# Nanobody mutations against Nocardia PspAA

The target is the PspA-associated protein PspAA from Nocardia.

Target sequence: MIIRIDGEGRYRVTAREIAELDTLDAQLLDVADTDDDAAFTDILDRMRDTVRRGGAAVPGTEQVADDLVLPSVDTAPSEIRAILQDEGLISGN

Starting nanobody, numbered sequentially: QVQLVETGGGLVQPGGSLRLSCTASGFTLDTYITTWYRQAPGKQRELVAVISGDGGDTNYTDSVRGRFTISRDNTKNMVYLQMNSLKPEDTAVYYCNVFFRGSWGQGTQVTVSS

Structure prediction before any mutation:
Amino acid sequence: MIIRIDGEGRYRVTAREIAELDTLDAQLLDVADTDDDAAFTDILDRMRDTVRRGGAAVPGTEQVADDLVLPSVDTAPSEIRAILQDEGLISGN
Amino acid sequence: QVQLVETGGGLVQPGGSLRLSCTASGFTLDTYITTWYRQAPGKQRELVAVISGDGGDTNYTDSVRGRFTISRDNTKNMVYLQMNSLKPEDTAVYYCNVFFRGSWGQGTQVTVSS
């Protein structure tokens, strides 16, 4: 599985990282309908940290498609909430 | 409202095979990472297999690699888990989940016993 962090790079992850991301995803969806931007941002930071810690950086020369895209740290919470309501981060082409 | 339905569980002898099915109502699965999890009595839920939205990438937990195959048929809005060479330790309730849309259904019971 290839996960891209927008503005940062791509990482190859295994089932272990996907399981941790699914746990964080459930928490993210729980707070998505609230105004708690700090909790929302914290969960996204933990998702990025999971990928950085557990993943292997993908060399720039490797031609692989992304399976998931995590938003840049610079993306506003309101913008990310809109993406989740429409299609989720995977579909946010 | 997103809903996932798991089917295909049952009682099977060691070395046997089952095919589990996951379908969605209210949306199509064809753009989402889909996962199979299982939970045995007294244990935490564990990831079994994962498949990309286009079916081009799969991954498995080590205990099932080579025995289980995750696949999808987007024309039927279905994700499958083909389970071969079943062992008693595969006994669990099996759940499917969709990344960023996840809700846990009731699951389907798989029992492997002689």

All structures and mutation effects here are computed predictions, not measurements.

## Trial 1: Asn59Lys and Arg101Leu

The binder's Asn59 (CDR2) grazes target Ala15, while Arg101 (CDR3) meets target Glu87 and hydrogen-bonds to Asp86's backbone. How do these mutations look for predicted binding?

Prediction: Poor; modelled binding deteriorates, so the start remains the baseline. The variant cannot be placed reliably. Losing arginine's charge beside acidic residues may contribute.

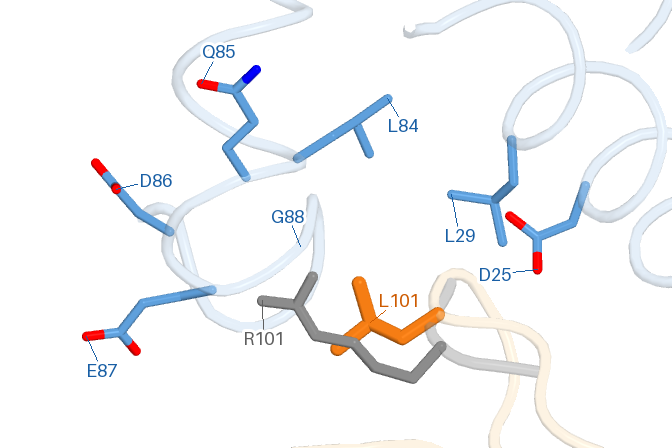
Arg101Leu overlaid on the earlier pose near target Asp86 and Glu87, with the old side chain gray, the new orange and the target blue. Here and below, any dashes link polar atoms that lie close in one sampled model; the text goes by what most predictions agree on, which may be fewer bonds.

## Trial 2: Ile33Arg and Phe100Pro

Ile33 (CDR1) touches target Asp67. Phe100 (CDR3) lies among target Leu28, Met47, Leu68, Leu84 and Leu89, its backbone hydrogen-bonded to Asp25. Is this variant predicted to improve on the baseline?

Prediction: No, a step backward. Its placement is uncertain. Proline removes both an aromatic ring and a backbone NH, a plausible cost, though Arg33 may also matter.

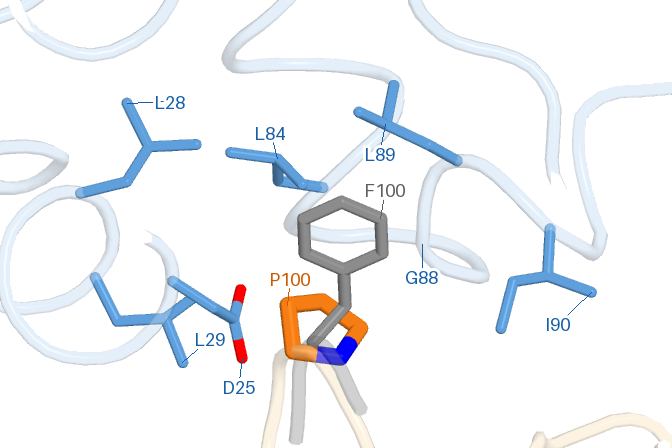
Phe100Pro overlaid on the earlier pose near target Asp25, Leu28 and Leu89.

## Trial 3: Ile33Thr and Gly102Arg

Ile33 rests against target Asp67, and Gly102 (CDR3) brushes target Leu29. Is the target expected to be held more firmly after these mutations?

Prediction: No, less firmly. No dependable arrangement emerges. Threonine offers less nonpolar surface, and arginine may crowd the loop.

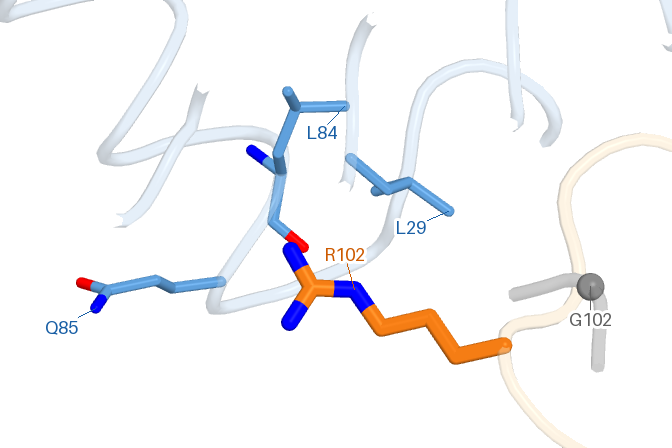
Gly102Arg with target Leu29, Leu84 and Gln85.

## Trial 4: Ser52Arg and Thr58Val

In CDR2, Ser52 touches target Met1, while Thr58 has no lasting contact. Do these mutations compromise predicted binding?

Prediction: Yes, they do, and the start remains the baseline. The docking is uncertain, so crowding of target Met1 by arginine is only a guess.

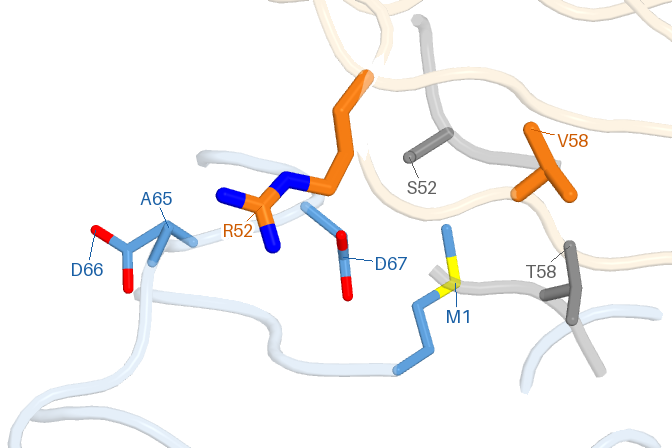
Ser52Arg and Thr58Val with target Met1, Asp66 and Asp67.

## Trial 5: Tyr32Lys and Arg101Lys

Tyr32 (CDR1) skims target Glu87 and Ile90, and Arg101 hydrogen-bonds to target Asp86's backbone. How do two lysines look for predicted binding?

Prediction: Promising: modelled binding improves, and both enter the baseline. Lys101 makes only glancing contacts, but binder Lys32 and Phe27 meet target Leu89, and binder Gly53's backbone hydrogen-bonds to target Asp67. These gains may outweigh the lost arginine bond.

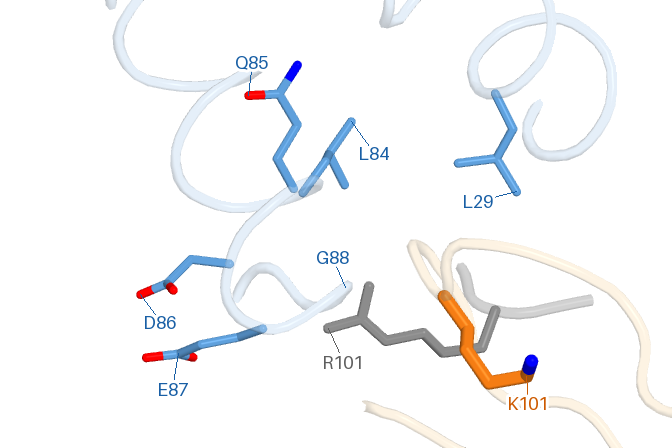
Arg101Lys with target Leu29, Asp86 and Glu87.

## Trial 6: Phe99Leu and Lys101Arg

Phe99 (CDR3) contacts target Ile18, Leu21, Asp22, Asp25 and Leu68, whereas Lys101 hardly engages. Is this variant predicted to be an improvement?

Prediction: No, roughly equal, so the baseline stands. Leu99 keeps target Leu21, Asp22 and Asp25. Arg101 touches target Leu89 and hydrogen-bonds to Glu87's backbone, while the recent gains at binder positions 27, 32 and 53 vanish. The changes may cancel.

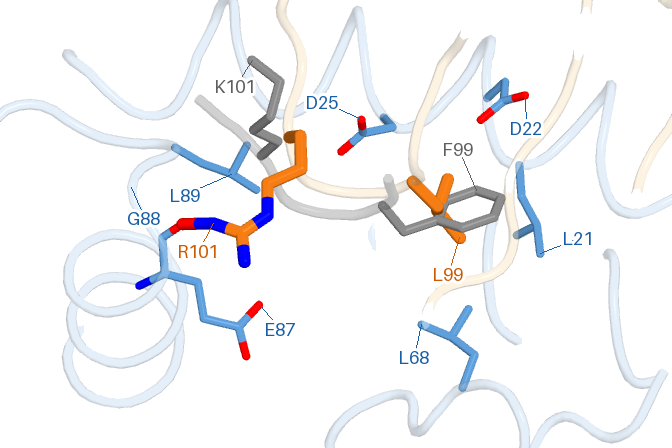
Phe99Leu and Lys101Arg with target Leu21, Asp22, Glu87 and Leu89.

## Trial 7: Leu29Ile and Ile33Met

The binder's Leu29 (CDR1) has no steady partner, and Ile33 touches target Met1 and Asp67. Should we expect the target to be bound more firmly?

Prediction: Yes, more firmly, and both mutations carry forward. Ile29 stays out of contact, while Met33 additionally reaches target Ile18 and Leu68. Its longer, flexible chain may suit that nonpolar surface, though its effect is not isolated.

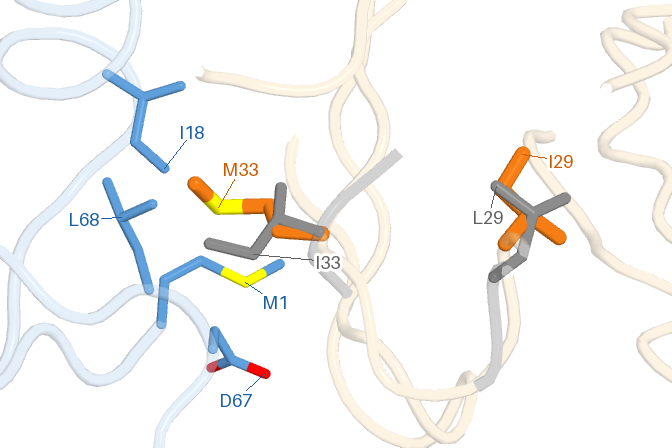
Ile33Met and Leu29Ile with target Met1, Ile18, Asp67 and Leu68.

## Trial 8: Ile51Tyr, Gly53Asn and Phe100Lys

In CDR2, Ile51 grazes target Met1 and Gly53's backbone bonds to target Asp67. Phe100 nestles among target Met47 and several leucines. Do these mutations compromise predicted binding?

Prediction: Yes, and they are dropped. The binder shifts, Tyr51 has no stable contact, and Asn53 loses the hydrogen bond. Lys100 lies along target Gly88 to Ile90, probably because its charge suits the hydrophobic cluster poorly.

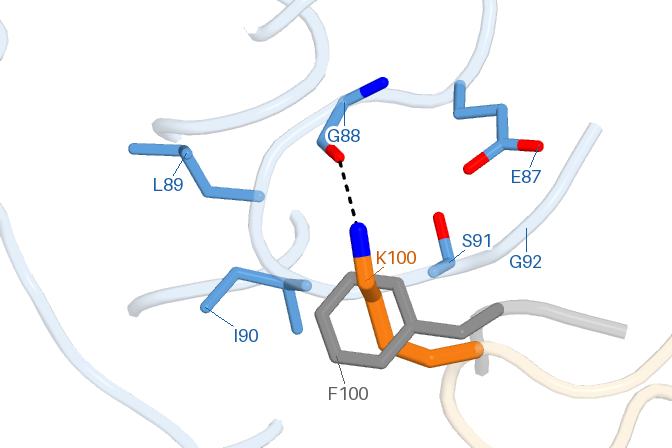
Phe100Lys near target Gly88, Leu89 and Ile90, with the old binder overlaid on the new pose.

## Trial 9: Thr34Met, Asp57Asn and Gly102His

Thr34 (CDR1) has no regular contact. Asp57 (CDR2) and Gly102 hydrogen-bond to the backbones of target Met1 and Leu89, respectively. How does this trio look for predicted binding?

Prediction: Promising: modelled binding improves, giving a new baseline. In a shifted pose, His102 lies against target Asp22 and hydrogen-bonds to Asp25 and Ala26's backbone. Binder Tyr37 and Asn59 gain bonds to target Asp22 and Ala15's backbone, respectively. Met34 remains uninvolved and Asn57 touches only lightly, so histidine's fit to the acidic helix is a plausible, unproven cause.

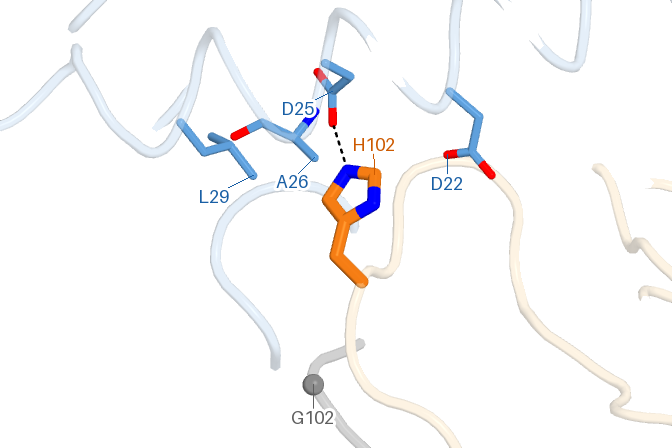
Gly102His near target Asp22, Asp25 and Ala26, with the old binder overlaid on the new pose.

## Trial 10: Val50Tyr and His102Tyr

Val50 (CDR2) touches target Met1 and Ile18, and His102 bonds to target Asp25 and Ala26. Are two tyrosines predicted to improve on the baseline?

Prediction: No, a large step backward. The binder moves: Tyr50 adds target Ala15, Tyr102 bonds to target Asp33 instead, and framework Leu47 loses target Ala15 and Ile18. The bulkier rings may push the binder out of register with the helix.

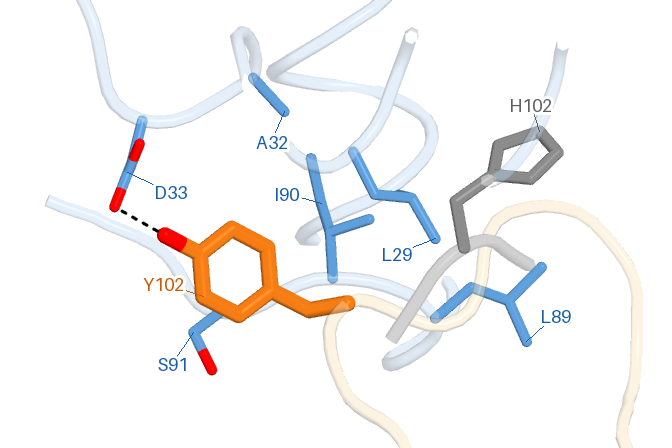
His102Tyr near target Ala32 and Asp33, with the old binder overlaid on the new pose.

## Trial 11: Met33Ile and Gly53Ala

Met33 now touches target Met1 and Asp67, while Gly53 has no persistent partner. Is a firmer hold on the target expected?

Prediction: Yes, firmer, and both mutations join the baseline. Ile33 keeps the same partners and Ala53 gains none, so the contacts do not explain the improvement.

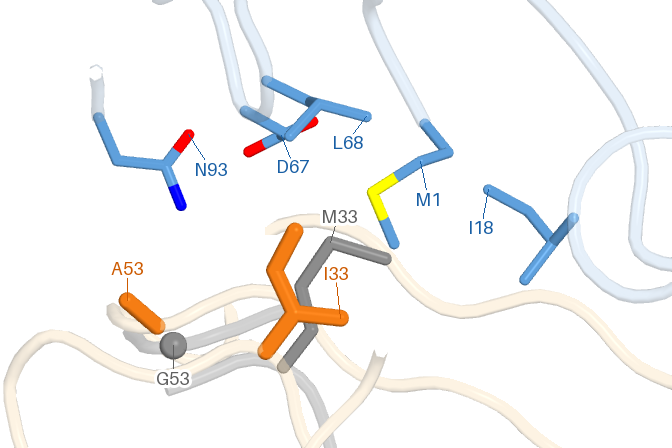
Met33Ile and Gly53Ala with target Met1, Ile18 and Asp67.

## Trial 12: Ile33Arg, Asn57Phe and Phe99Ile

Ile33 and Asn57 both meet target Met1 and Asp67, with Asn57 hydrogen-bonded to the latter. Phe99 touches target Ile18 and Asp22. Do these mutations compromise predicted binding?

Prediction: Yes, severely. Arg33 forms a salt bridge with target Asp22, but the pose changes, Phe57 disengages and Ile99 makes only faint contact. Binder Tyr37 loses its bond to that aspartate. The salt bridge apparently cannot repay these losses.

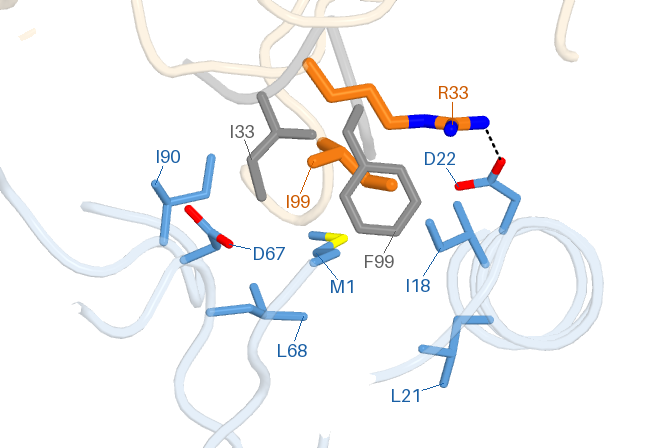
Phe99Ile and Ile33Arg with target Met1, Ile18, Asp22 and Asp67.

## Trial 13: Asp30Ser and Phe99Leu

Asp30 (CDR1) has no consistent contact, and Phe99 rests on target Ile18 and Asp22. How does this pair look for predicted binding?

Prediction: Unremarkable, with modelled binding about unchanged and the baseline retained. Ser30 stays uninvolved. Leu99 keeps both partners and adds target Leu68, while binder Phe100 loses target Met47. Leucine seems an adequate nonpolar substitute.

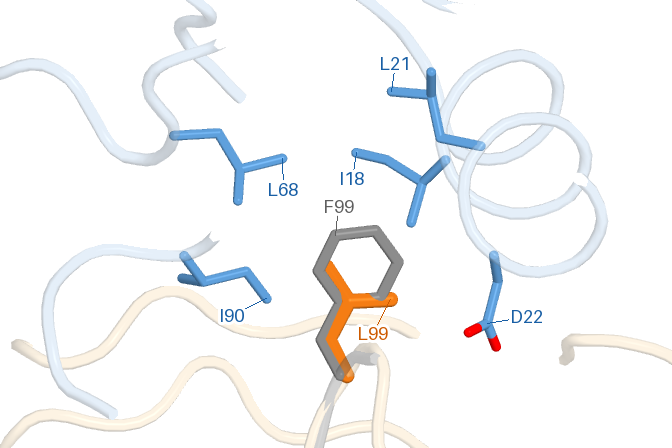
Phe99Leu with target Ile18, Asp22 and Leu68.

## Trial 14: Asp54Asn and Phe99Leu

Asp54 (CDR2) lacks a steady partner, and Phe99 again touches target Ile18 and Asp22. Is this variant predicted to be an improvement?

Prediction: No, roughly equal, and it is not kept. Asn54 gains no partner, Leu99 preserves both contacts, and Phe100 again loses target Met47. Position 99 apparently need not be aromatic.

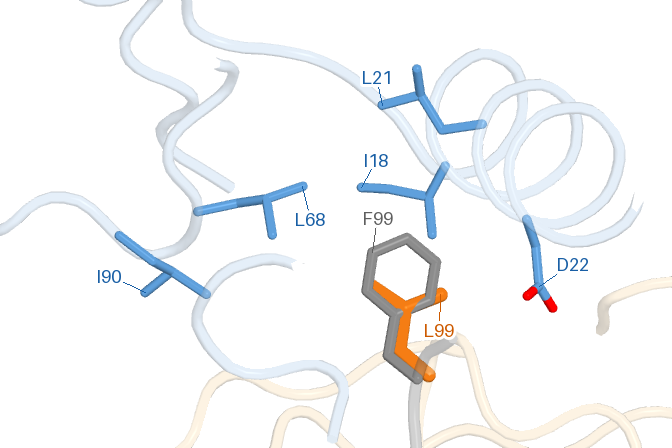
Phe99Leu with target Ile18, Leu21 and Asp22.

## Trial 15: Phe99Ile and His102Gly

Between them, Phe99 and His102 cover target Ile18, Asp22, Asp25 and Ala26. Are these mutations expected to leave the target bound more firmly?

Prediction: No, far less firmly. Ile99 retains only target Ile18, and Gly102 loses histidine's contacts and hydrogen bonds. That loss probably matters, although isoleucine, branched close to the backbone, may also fit worse than leucine.

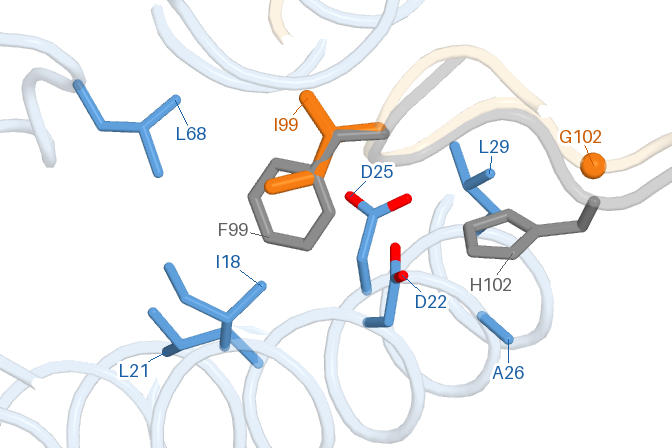
Phe99Ile and His102Gly with target Ile18, Asp22, Asp25 and Ala26.

## Trial 16: Lys32His, Ile33Leu and Phe100Ile

Lys32 now lacks stable contact, and Ile33 touches target Met1 and Asp67. Phe100 sits among target Leu21, Met47, Leu68, Leu89 and Ile90, its backbone bonded to Asp22. Do these mutations compromise predicted binding?

Prediction: Yes, greatly. His32 remains uninvolved, Leu33 trades target Asp67 for Leu68, and Ile100 keeps only target Ile90. Isoleucine is probably too short to fill the ring's place, though the mutations are not separated.

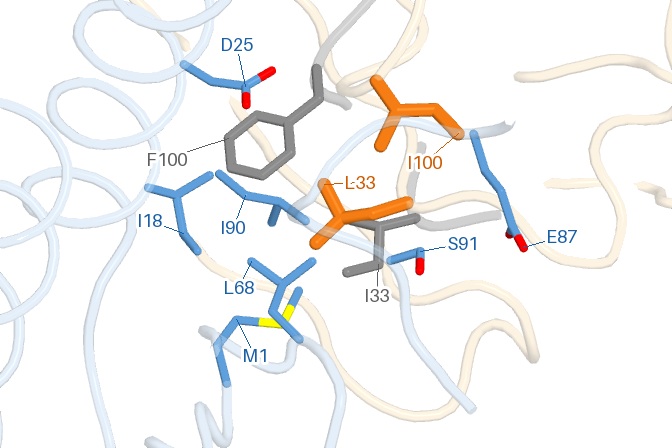
Phe100Ile and Ile33Leu with target Met1, Leu68 and Ile90.

## What the target wants from a binder

The best design comes from trial 11 and is predicted to bind far better than the start. It carries Leu29Ile, Tyr32Lys, Thr34Met, Gly53Ala, Asp57Asn, Arg101Lys and Gly102His.

Final sequence: QVQLVETGGGLVQPGGSLRLSCTASGFTIDTKIMTWYRQAPGKQRELVAVISADGGNTNYTDSVRGRFTISRDNTKNMVYLQMNSLKPEDTAVYYCNVFFKHSWGQGTQVTVSS

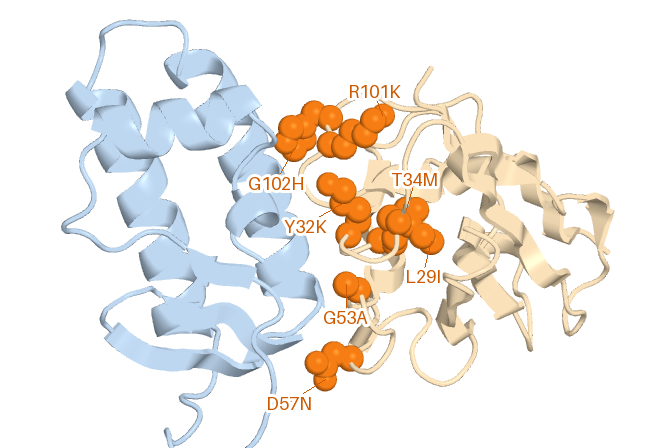
The final complex, with the target pale blue, the binder pale orange and side chains that differ from the start as orange spheres.

The predictions favor a CDR3 that pairs nonpolar bulk with hydrogen bonding: phenylalanine at 100 in the target's hydrophobic cluster, phenylalanine or leucine at 99 beside target Ile18, and histidine at 102 against target Asp22, Asp25 and Ala26. Around this core, the binder's modestly sized Ile33, Val50, Ser52 and Asn57 cover the patch around target Met1 and Asp67. Its Tyr37 and Asn59 hydrogen-bond to the target helix, and its Leu47 adds nonpolar contact there.

The predictions disfavor variants with proline, lysine or isoleucine at binder position 100, isoleucine at 99, arginine at 33, or tyrosine or glycine replacing His102. Each appears alongside other mutations, so these individual preferences remain inferences.